The target is the tRNA A-37 threonylcarbamoyl transferase component Bud32, from Verrucomicrobiota.

Target sequence: MRDVKDTLRSLVRIGYDGRVWKTFRGPKADERFANEVRILRHLEERGCPFVPRLLESEPDQLRIVTSNCGQRVEHLSEDRAKQIFAELEAYGVRHDDAEVRNITYRASDGRFCVIDFEFATLLDGPST

Starting minibinder sequence: QSYIIRKYFKAAAKGGLRNLKDAKEYLMGLAEAKGDKEEMKEVEKLFKKYLKLYIEREKKKNQ

This is the structural model for those sequences.
């Protein structure tokens, strides 16, 4: 298991099978966990092809397992990043942390992807 | 590396034109960040090659 991110708010590791393990910790970790699970399930239902797939959800440990969307891009223009986040909004999700650091490149099929939905908002909530 | 660049374009071509364009943008970004103008030229050259191959395959599918 290799550490990818180890901060006060989360621990992200890559397993030997390439799957991504994310543990939520620190302030409001339960809320951030619940929100990311909700958003990822929504995006999968809508068939969004450029986000992680939620493979496992372990609420007692505030941990999820997802598919691997590759590494963060080191250089991408802000305009291109805005376009990618706008595509996400067509699937009913506003990222709300729409920074280049949350865009990855998935080399297996050659696609820019968006990660980290702990602050994201459903645009098509209960009709609001 | 020409080998690495070809590997990325091969994978992207399976996803179609959109993914070929994403691959070009990604690889160009890496080359620009290094200041490697020769790699930038290689990315452009190989993009044109794989785009042409993709277009030729799409034409054969429609015959």
């Amino acid at each position: 298991m290799r550490d990818v991110k180890d901060t006060l708010r989360s621990l992200v590791r890559i397993g030997y099978d390439g799957r991504v393990w994310k543990t939520f910790r620190g302030p409001k970790a339960d809320e951030r966990f619940a929100n990311e699970v909700r958003i990822l399930r929504h995006l999968e239902e809508r068939g969004c092809p450029f986000v992680p797939r939620l493979l496992e959800s372990e609420p007692d440990q505030l941990r999820i397992v997802t598919s691997n969307c590759g590494q963060r891009v080191e250089h991408l223009s802000e305009d291109r990043a805005k376009q990618i986040f706008a595509e996400l909004e067509a699937y009913g999700v506003r990222h709300d942390d729409a920074e280049v650091r949350n865009i990855t490149y998935r080399a297996s099929d050659g696609r820019f992807c968006v990660i980290d939905f702990e602050f994201a908002t459903l645009l098509d909530g209960p009709s609001t | 590396q020409s080998y690495i660049i070809r590997k990325y374009f091969k994978a992207a071509a399976k996803g179609g034109l959109r993914n070929l364009k994403d691959a070009k943008e990604y690889l160009m970004g890496l080359a620009e960040a290094k200041g490697d103008k020769e790699e930038m030229k290689e990315v452009e050259k190989l993009f044109k090659k794989y785009l042409k191959l993709y277009i030729e395959r799409e034409k054969k599918k429609n015959q």

Every structure and outcome here is a computed prediction, with no laboratory measurement behind it.

## Design 1: positions 11 and 32

Ala11Gln + Glu32Ala in the binder is expected to weaken the complex. Ala11, on helix 1, lightly touches the target's Ala107–Asp109 loop, and Glu32, on helix 2, grazes target His75. The variant cannot be placed reliably, and these faint contacts do not show which mutation is responsible. The starting sequence remains the template, the best design so far and the base for the next.

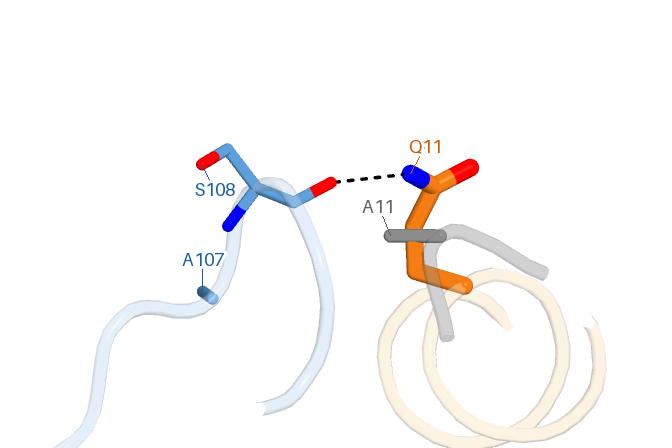
Ala11Gln near target Ala107 and Ser108, with the old side chain gray, the new one orange and target residues blue. Dashes in these pictures mark polar contacts in a single prediction; the text follows the consensus of the predictions, so the two can differ.

## Design 2: position 22

Where Asp22Leu is made, predicted affinity falls sharply. Binder Asp22, on helix 2, forms salt bridges with target Arg80 and Arg111, rests against Phe112 and hydrogen-bonds to its backbone. Leucine is similar in shape but its side chain can make none of these polar interactions, which probably explains why no dependable binding mode emerges. Asp22 stays.

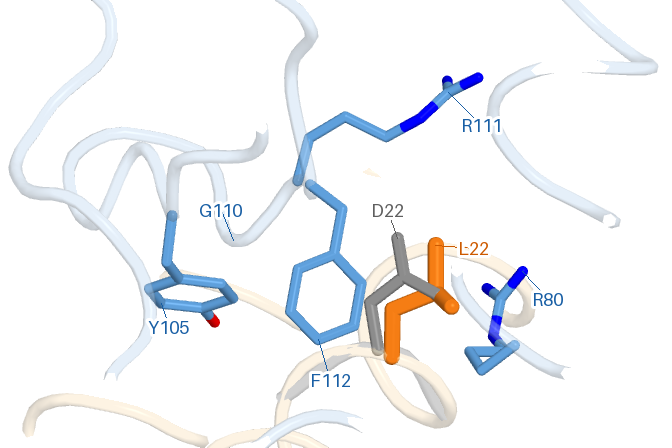
Asp22Leu overlaid on the template's pose, with target Arg80, Tyr105, Arg111 and Phe112.

## Design 3: positions 12 and 25

Ala12Pro + Glu25Lys versus the template: much weaker predicted binding. Binder Glu25 lies against target Leu76 and Phe112 and pairs with Arg80, while binder Ala12 brushes target Asp109 and Gly110. Lysine may repel the arginine and proline may distort helix 1, but the variant's placement is uncertain and the effects cannot be separated. Neither mutation is kept.

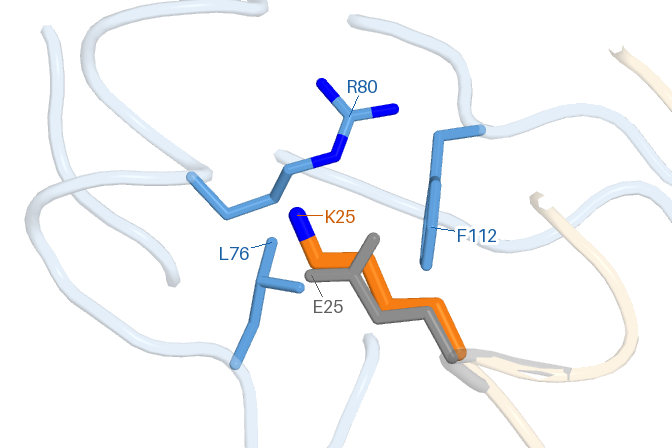
Glu25Lys overlaid on the template's pose, with target Leu76, Arg80 and Phe112.

## Design 4: positions 12 and 23

The Ala12Arg + Ala23Phe form is predicted to perform far worse than the template. Both binder alanines just reach target Gly110, with Ala12 also near Asp109 and Ala23 near Tyr105. Light contact need not mean spare room: larger side chains here could hold the helices away from the target loop. No convincing complex is modelled, and the alanines stay.

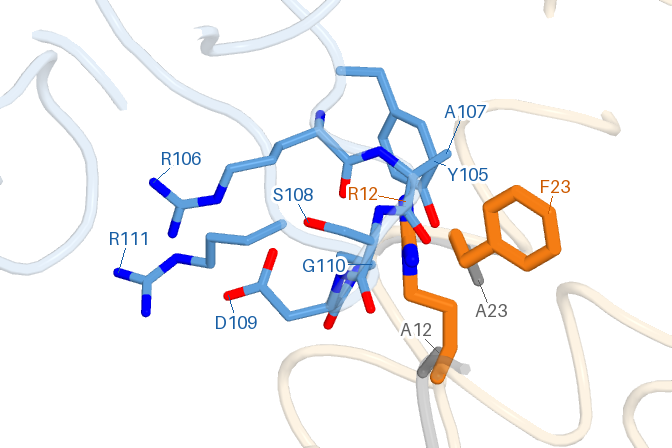
Ala12Arg + Ala23Phe overlaid on the template's pose, beside target Tyr105 through Arg111.

## Design 5: positions 11 and 18

Ala11Leu + Arg18Leu is expected to weaken the complex greatly. Binder Arg18 has mixed surroundings, forming a salt bridge with target Glu87 while sitting close to the like charges of Arg80 and Arg111. Leucine removes attraction and repulsion together and may suit this charged patch poorly, though added bulk at binder position 11 could also crowd the target loop. The variant has no reliable placement and is dropped.

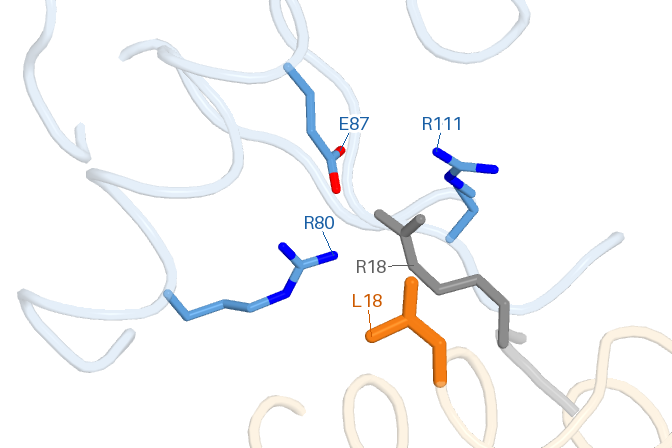
Arg18Leu with target Arg80, Glu87 and Arg111.

## Design 6: positions 25 and 26

With Glu25Lys + Tyr26Ser, predicted affinity drops steeply. Binder Tyr26 nestles against target Val73, Tyr105 and Phe112, a largely hydrophobic surface that serine is too small to cover. That loss probably compounds the charge reversal beside target Arg80, although the modelled complex is too uncertain to show it. The template is unchanged.

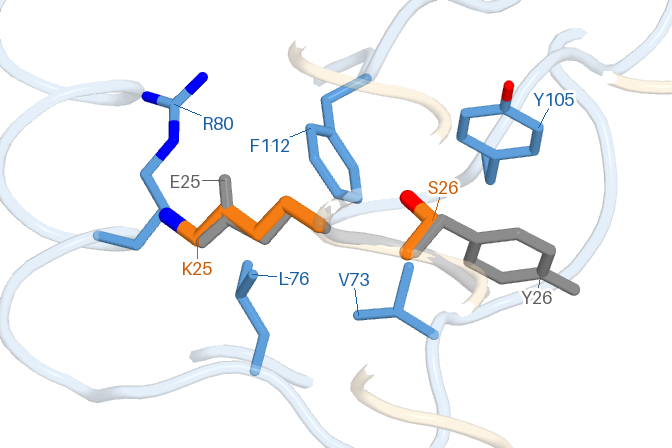
Glu25Lys + Tyr26Ser overlaid on the template's pose, with target Val73, Leu76, Arg80, Tyr105 and Phe112.

## Design 7: positions 12 and 23

Ala12Asn + Ala23Val versus the template: a far weaker computed complex. These replacements are smaller than those of design 4, yet the binder again finds no clear position. The space around target Gly110 may be very tight, and both residues also favor a helix less than alanine does. The pair is set aside.

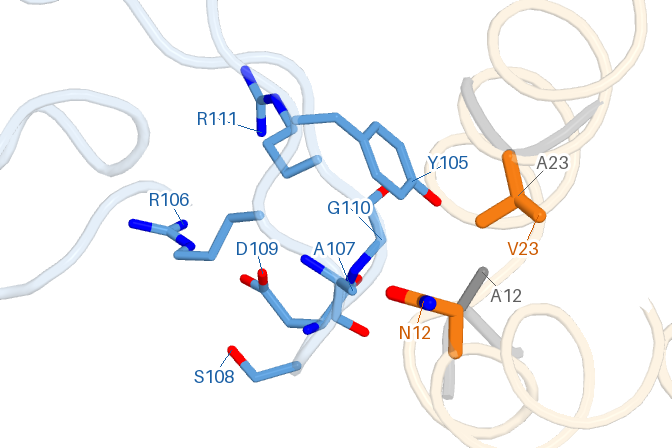
Ala12Asn + Ala23Val overlaid on the template's pose, beside target Tyr105 through Arg111.

## Design 8: positions 22 and 43

The Asp22Asn + Val43Thr form is predicted to perform better than the template. Binder Asn22 trades the salt bridges for hydrogen bonds to target Arg80 and the Gly110 backbone, and stays against Phe112. Binder Leu30 and Ala33 now meet target Glu74, while binder Arg18 loses its pairing with target Glu87 and its closeness to Arg80.

Unlike leucine, asparagine retains polar bonding, which may be why it is tolerated. Thr43, on helix 3, has no steady target contact, but an indirect contribution cannot be excluded. Both mutations enter the template.

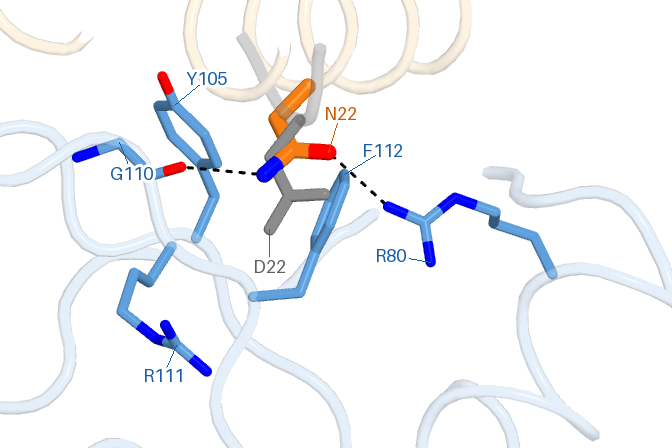
Asp22Asn with target Arg80, Tyr105, Gly110, Arg111 and Phe112.

## Design 9: positions 8 and 14

Tyr8His + Lys14Thr is expected to weaken the complex. Binder Tyr8 leans on target Tyr105 and Ala107, whereas the smaller histidine reaches only Tyr105. Thr14 skims target Ser108 and Asp109, where lysine has no lasting contact. Binder Arg18 regains target Glu87 and binder Asn19 meets Arg111 again, but Ala33 leaves target Glu74. Reduced packing is a possible cause, with neither mutation isolated. Design 8 remains the template.

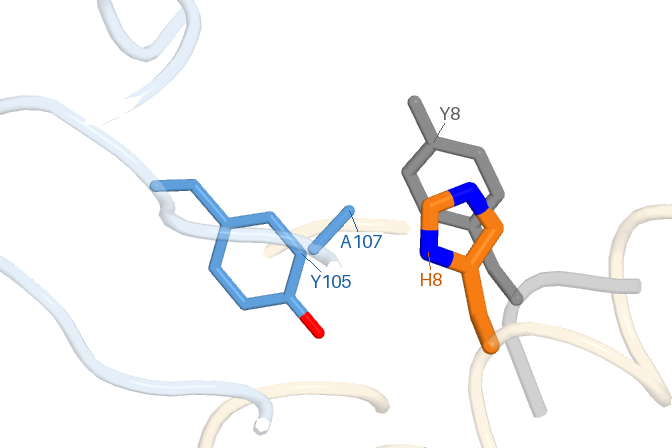
Tyr8His with target Tyr105 and Ala107.

## Design 10: positions 8 and 22

Where Tyr8His + Asn22Asp is made, predicted affinity climbs. This time binder His8 hydrogen-bonds to target Tyr105 as well as resting against it. The restored Asp22 recovers its salt bridges with target Arg80 and Arg111 and its bond to the Phe112 backbone, and binder Arg18 again pairs with target Glu87, close to Arg80.

These polar gains appear to outweigh lost packing against target Val73 and Glu74. The contrast with design 9 shows the risk of judging a mutation from a single combination. This becomes the template, differing from the start by Tyr8His + Val43Thr.

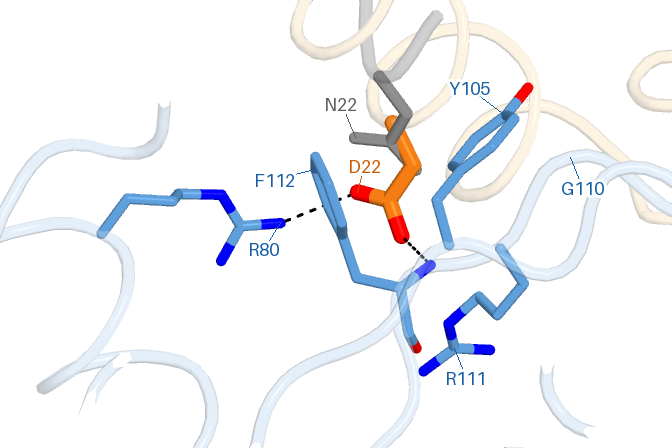
Asn22Asp with target Arg80, Tyr105, Gly110, Arg111 and Phe112.

## Design 11: positions 18 and 23

Arg18Ala + Ala23Glu versus the template: much weaker modelled binding. Alanine at position 18 gives up the salt bridge with target Glu87 and most of the side chain that lies against Arg111. Glutamate at 23 would bring bulk and charge into the apparently narrow space by target Tyr105 and Gly110. Either could explain why no trustworthy complex forms, and neither is kept.

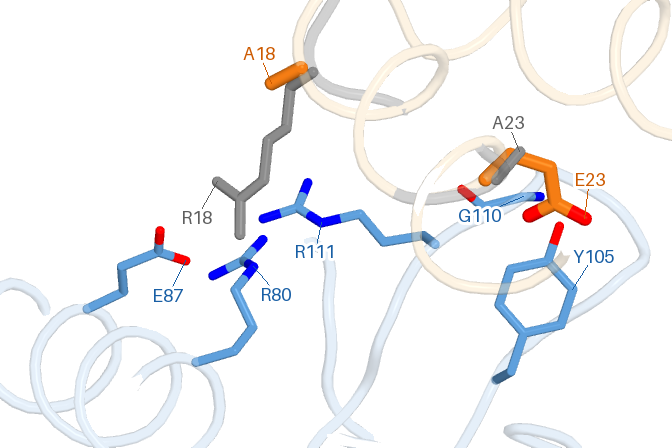
Arg18Ala + Ala23Glu overlaid on the template's pose, with target Arg80, Glu87, Tyr105, Gly110 and Arg111.

## Design 12: positions 22 and 23

The Asp22Trp + Ala23Leu form is predicted to fare far worse than the template. Tryptophan replaces the compact carboxylate that engages target Arg80 and Arg111 with a large uncharged ring system, while leucine adds volume beside target Gly110. Lost charge pairing and crowding are both plausible, though the variant's position is unresolved. The template stands.

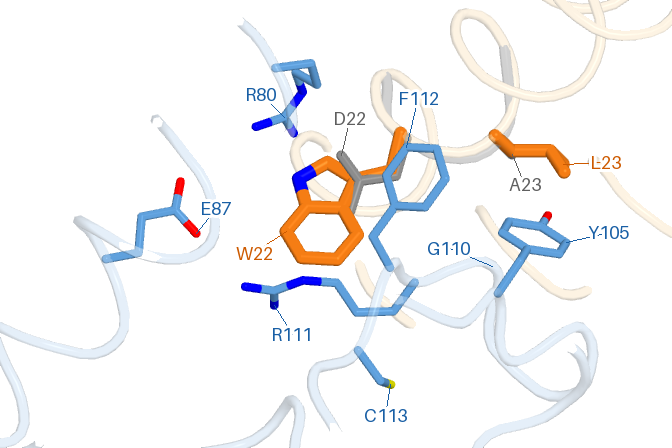
Asp22Trp + Ala23Leu overlaid on the template's pose, with target Arg80, Tyr105, Gly110, Arg111 and Phe112.

## Design 13: positions 12, 19 and 22

Ala12Gly + Asn19Ser + Asp22Pro is expected to weaken the complex severely. Binder Asn19 hydrogen-bonds to the backbone of target Asp109 and lies along Gly110 and Arg111, which serine may be too short to do. Proline removes the charge of Asp22 and could disrupt helix 2, while glycine could loosen helix 1. No credible arrangement emerges to distinguish these causes, and all three mutations are discarded.

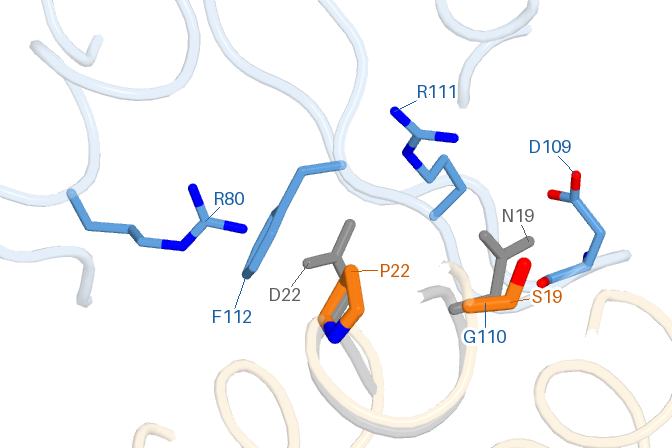
Asn19Ser + Asp22Pro overlaid on the template's pose, with target Arg80 and Asp109 through Phe112.

## Design 14: positions 14, 18 and 32

With Lys14Thr + Arg18Gln + Glu32Lys, predicted affinity rises. Binder Gln18 settles against target Arg80, giving up the Glu87 salt bridge but removing a positive charge from beside Arg80 and Arg111. Binder Glu25 exchanges its salt bridge with target Arg80 for hydrogen bonds to the side chain and backbone of Ser77, and binder Asn19 loses its packing against target Gly110.

Relief of repulsion by a residue that stays polar is a reasonable explanation, since positions 14 and 32 make no steady target contact before or after. Gln18 is not tested alone, however, and all three mutations join the template.

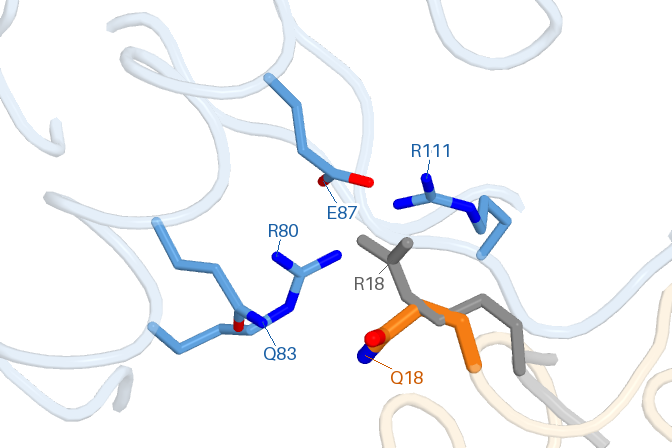
Arg18Gln with target Arg80, Gln83, Glu87 and Arg111.

## Design 15: position 13

Ala13Met versus the template: stronger predicted binding. Neither residue at this helix 1 position holds a contact with the target, so direct interaction does not explain the gain. Elsewhere, binder Gln18 reaches target Arg111, Asn19 adds a hydrogen bond to target Asp109, and the Ala23 backbone bonds to that of target Gly110. Methionine may adjust how the binder's helices sit together. It is carried forward.

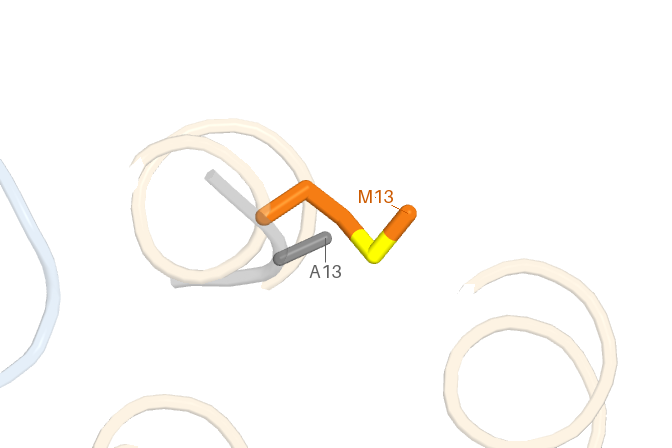
Ala13Met, with no target residue close enough to be drawn.

## Design 16: position 25

The Glu25Lys form is predicted to perform worse than the template. Lysine still lies against target Arg80 and Phe112, but the hydrogen bonds to Ser77 disappear. Their loss, along with a positive charge near Arg80, probably accounts for the decline. The larger drops in designs 3 and 6 may reflect their accompanying mutations, although their template also differs. Glu25 stays.

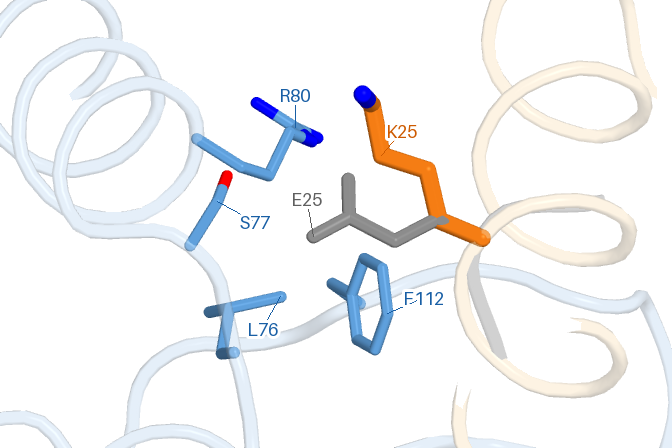
Glu25Lys with target Leu76, Ser77, Arg80 and Phe112.

## Design 17: position 12

Ala12Leu is expected to weaken the complex greatly. Leucine makes fuller contact with target Gly110 than alanine does, and binder Ala33 picks up target Glu74. However, binder Gln18 and Asn19 lose their packing against target Arg111, and Asn19 loses its added hydrogen bond to target Asp109. The extra bulk seems to disturb the fit around the loop, consistent with the earlier enlargements at this position. Ala12 is retained.

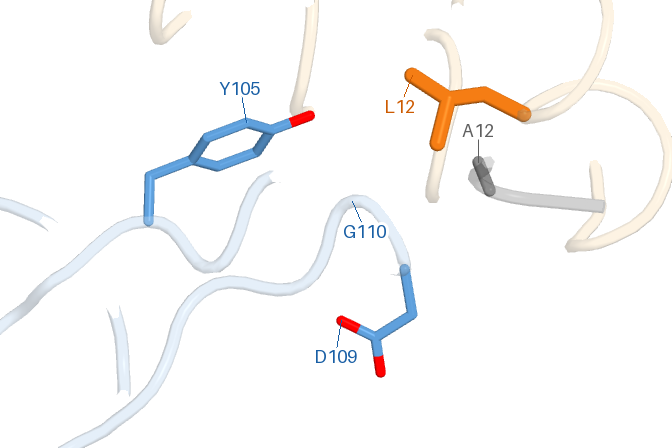
Ala12Leu with target Tyr105, Asp109 and Gly110.

## The resulting binder and its target

Design 15 is the best overall, with a confidently modelled interface and far better predicted binding than the start. It carries Tyr8His + Ala13Met + Lys14Thr + Arg18Gln + Glu32Lys + Val43Thr.

Final sequence: QSYIIRKHFKAAMTGGLQNLKDAKEYLMGLAKAKGDKEEMKETEKLFKKYLKLYIEREKKKNQ

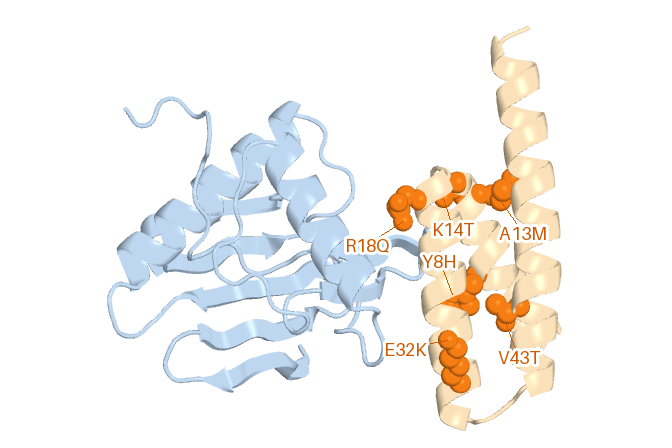
The whole final complex, with the target pale blue, the binder pale orange and side chains that differ from the start as orange spheres.

The predictions favor an interface carried mainly by binder helix 2. Position 22 suits a compact polar residue, with aspartate engaging target Arg80, Arg111 and the Phe112 backbone, and asparagine tolerated in one combination. Position 25 favors glutamate over lysine beside target Ser77 and Arg80. Position 18 appears to suit neutral, polar glutamine against the target arginines, though that evidence comes from combined mutations.

Around these, the favored design keeps Asn19 bonded to target Asp109, an aromatic Tyr26 against target Tyr105 and Phe112, and His8 bonded to target Tyr105, none of them tested alone. Away from the interface, methionine is favored at position 13. Binder positions 12 and 23, beside target Gly110, look best left as alanine, with the direct evidence at 12.

The changes to avoid, as modelled, are added bulk at those alanines, hydrophobic residues at 22 and lysine at 25. Proline within the contacting helices, leucine or alanine at 18, and serine at 26 are also suspect, since each appears only in combinations predicted to bind far more weakly.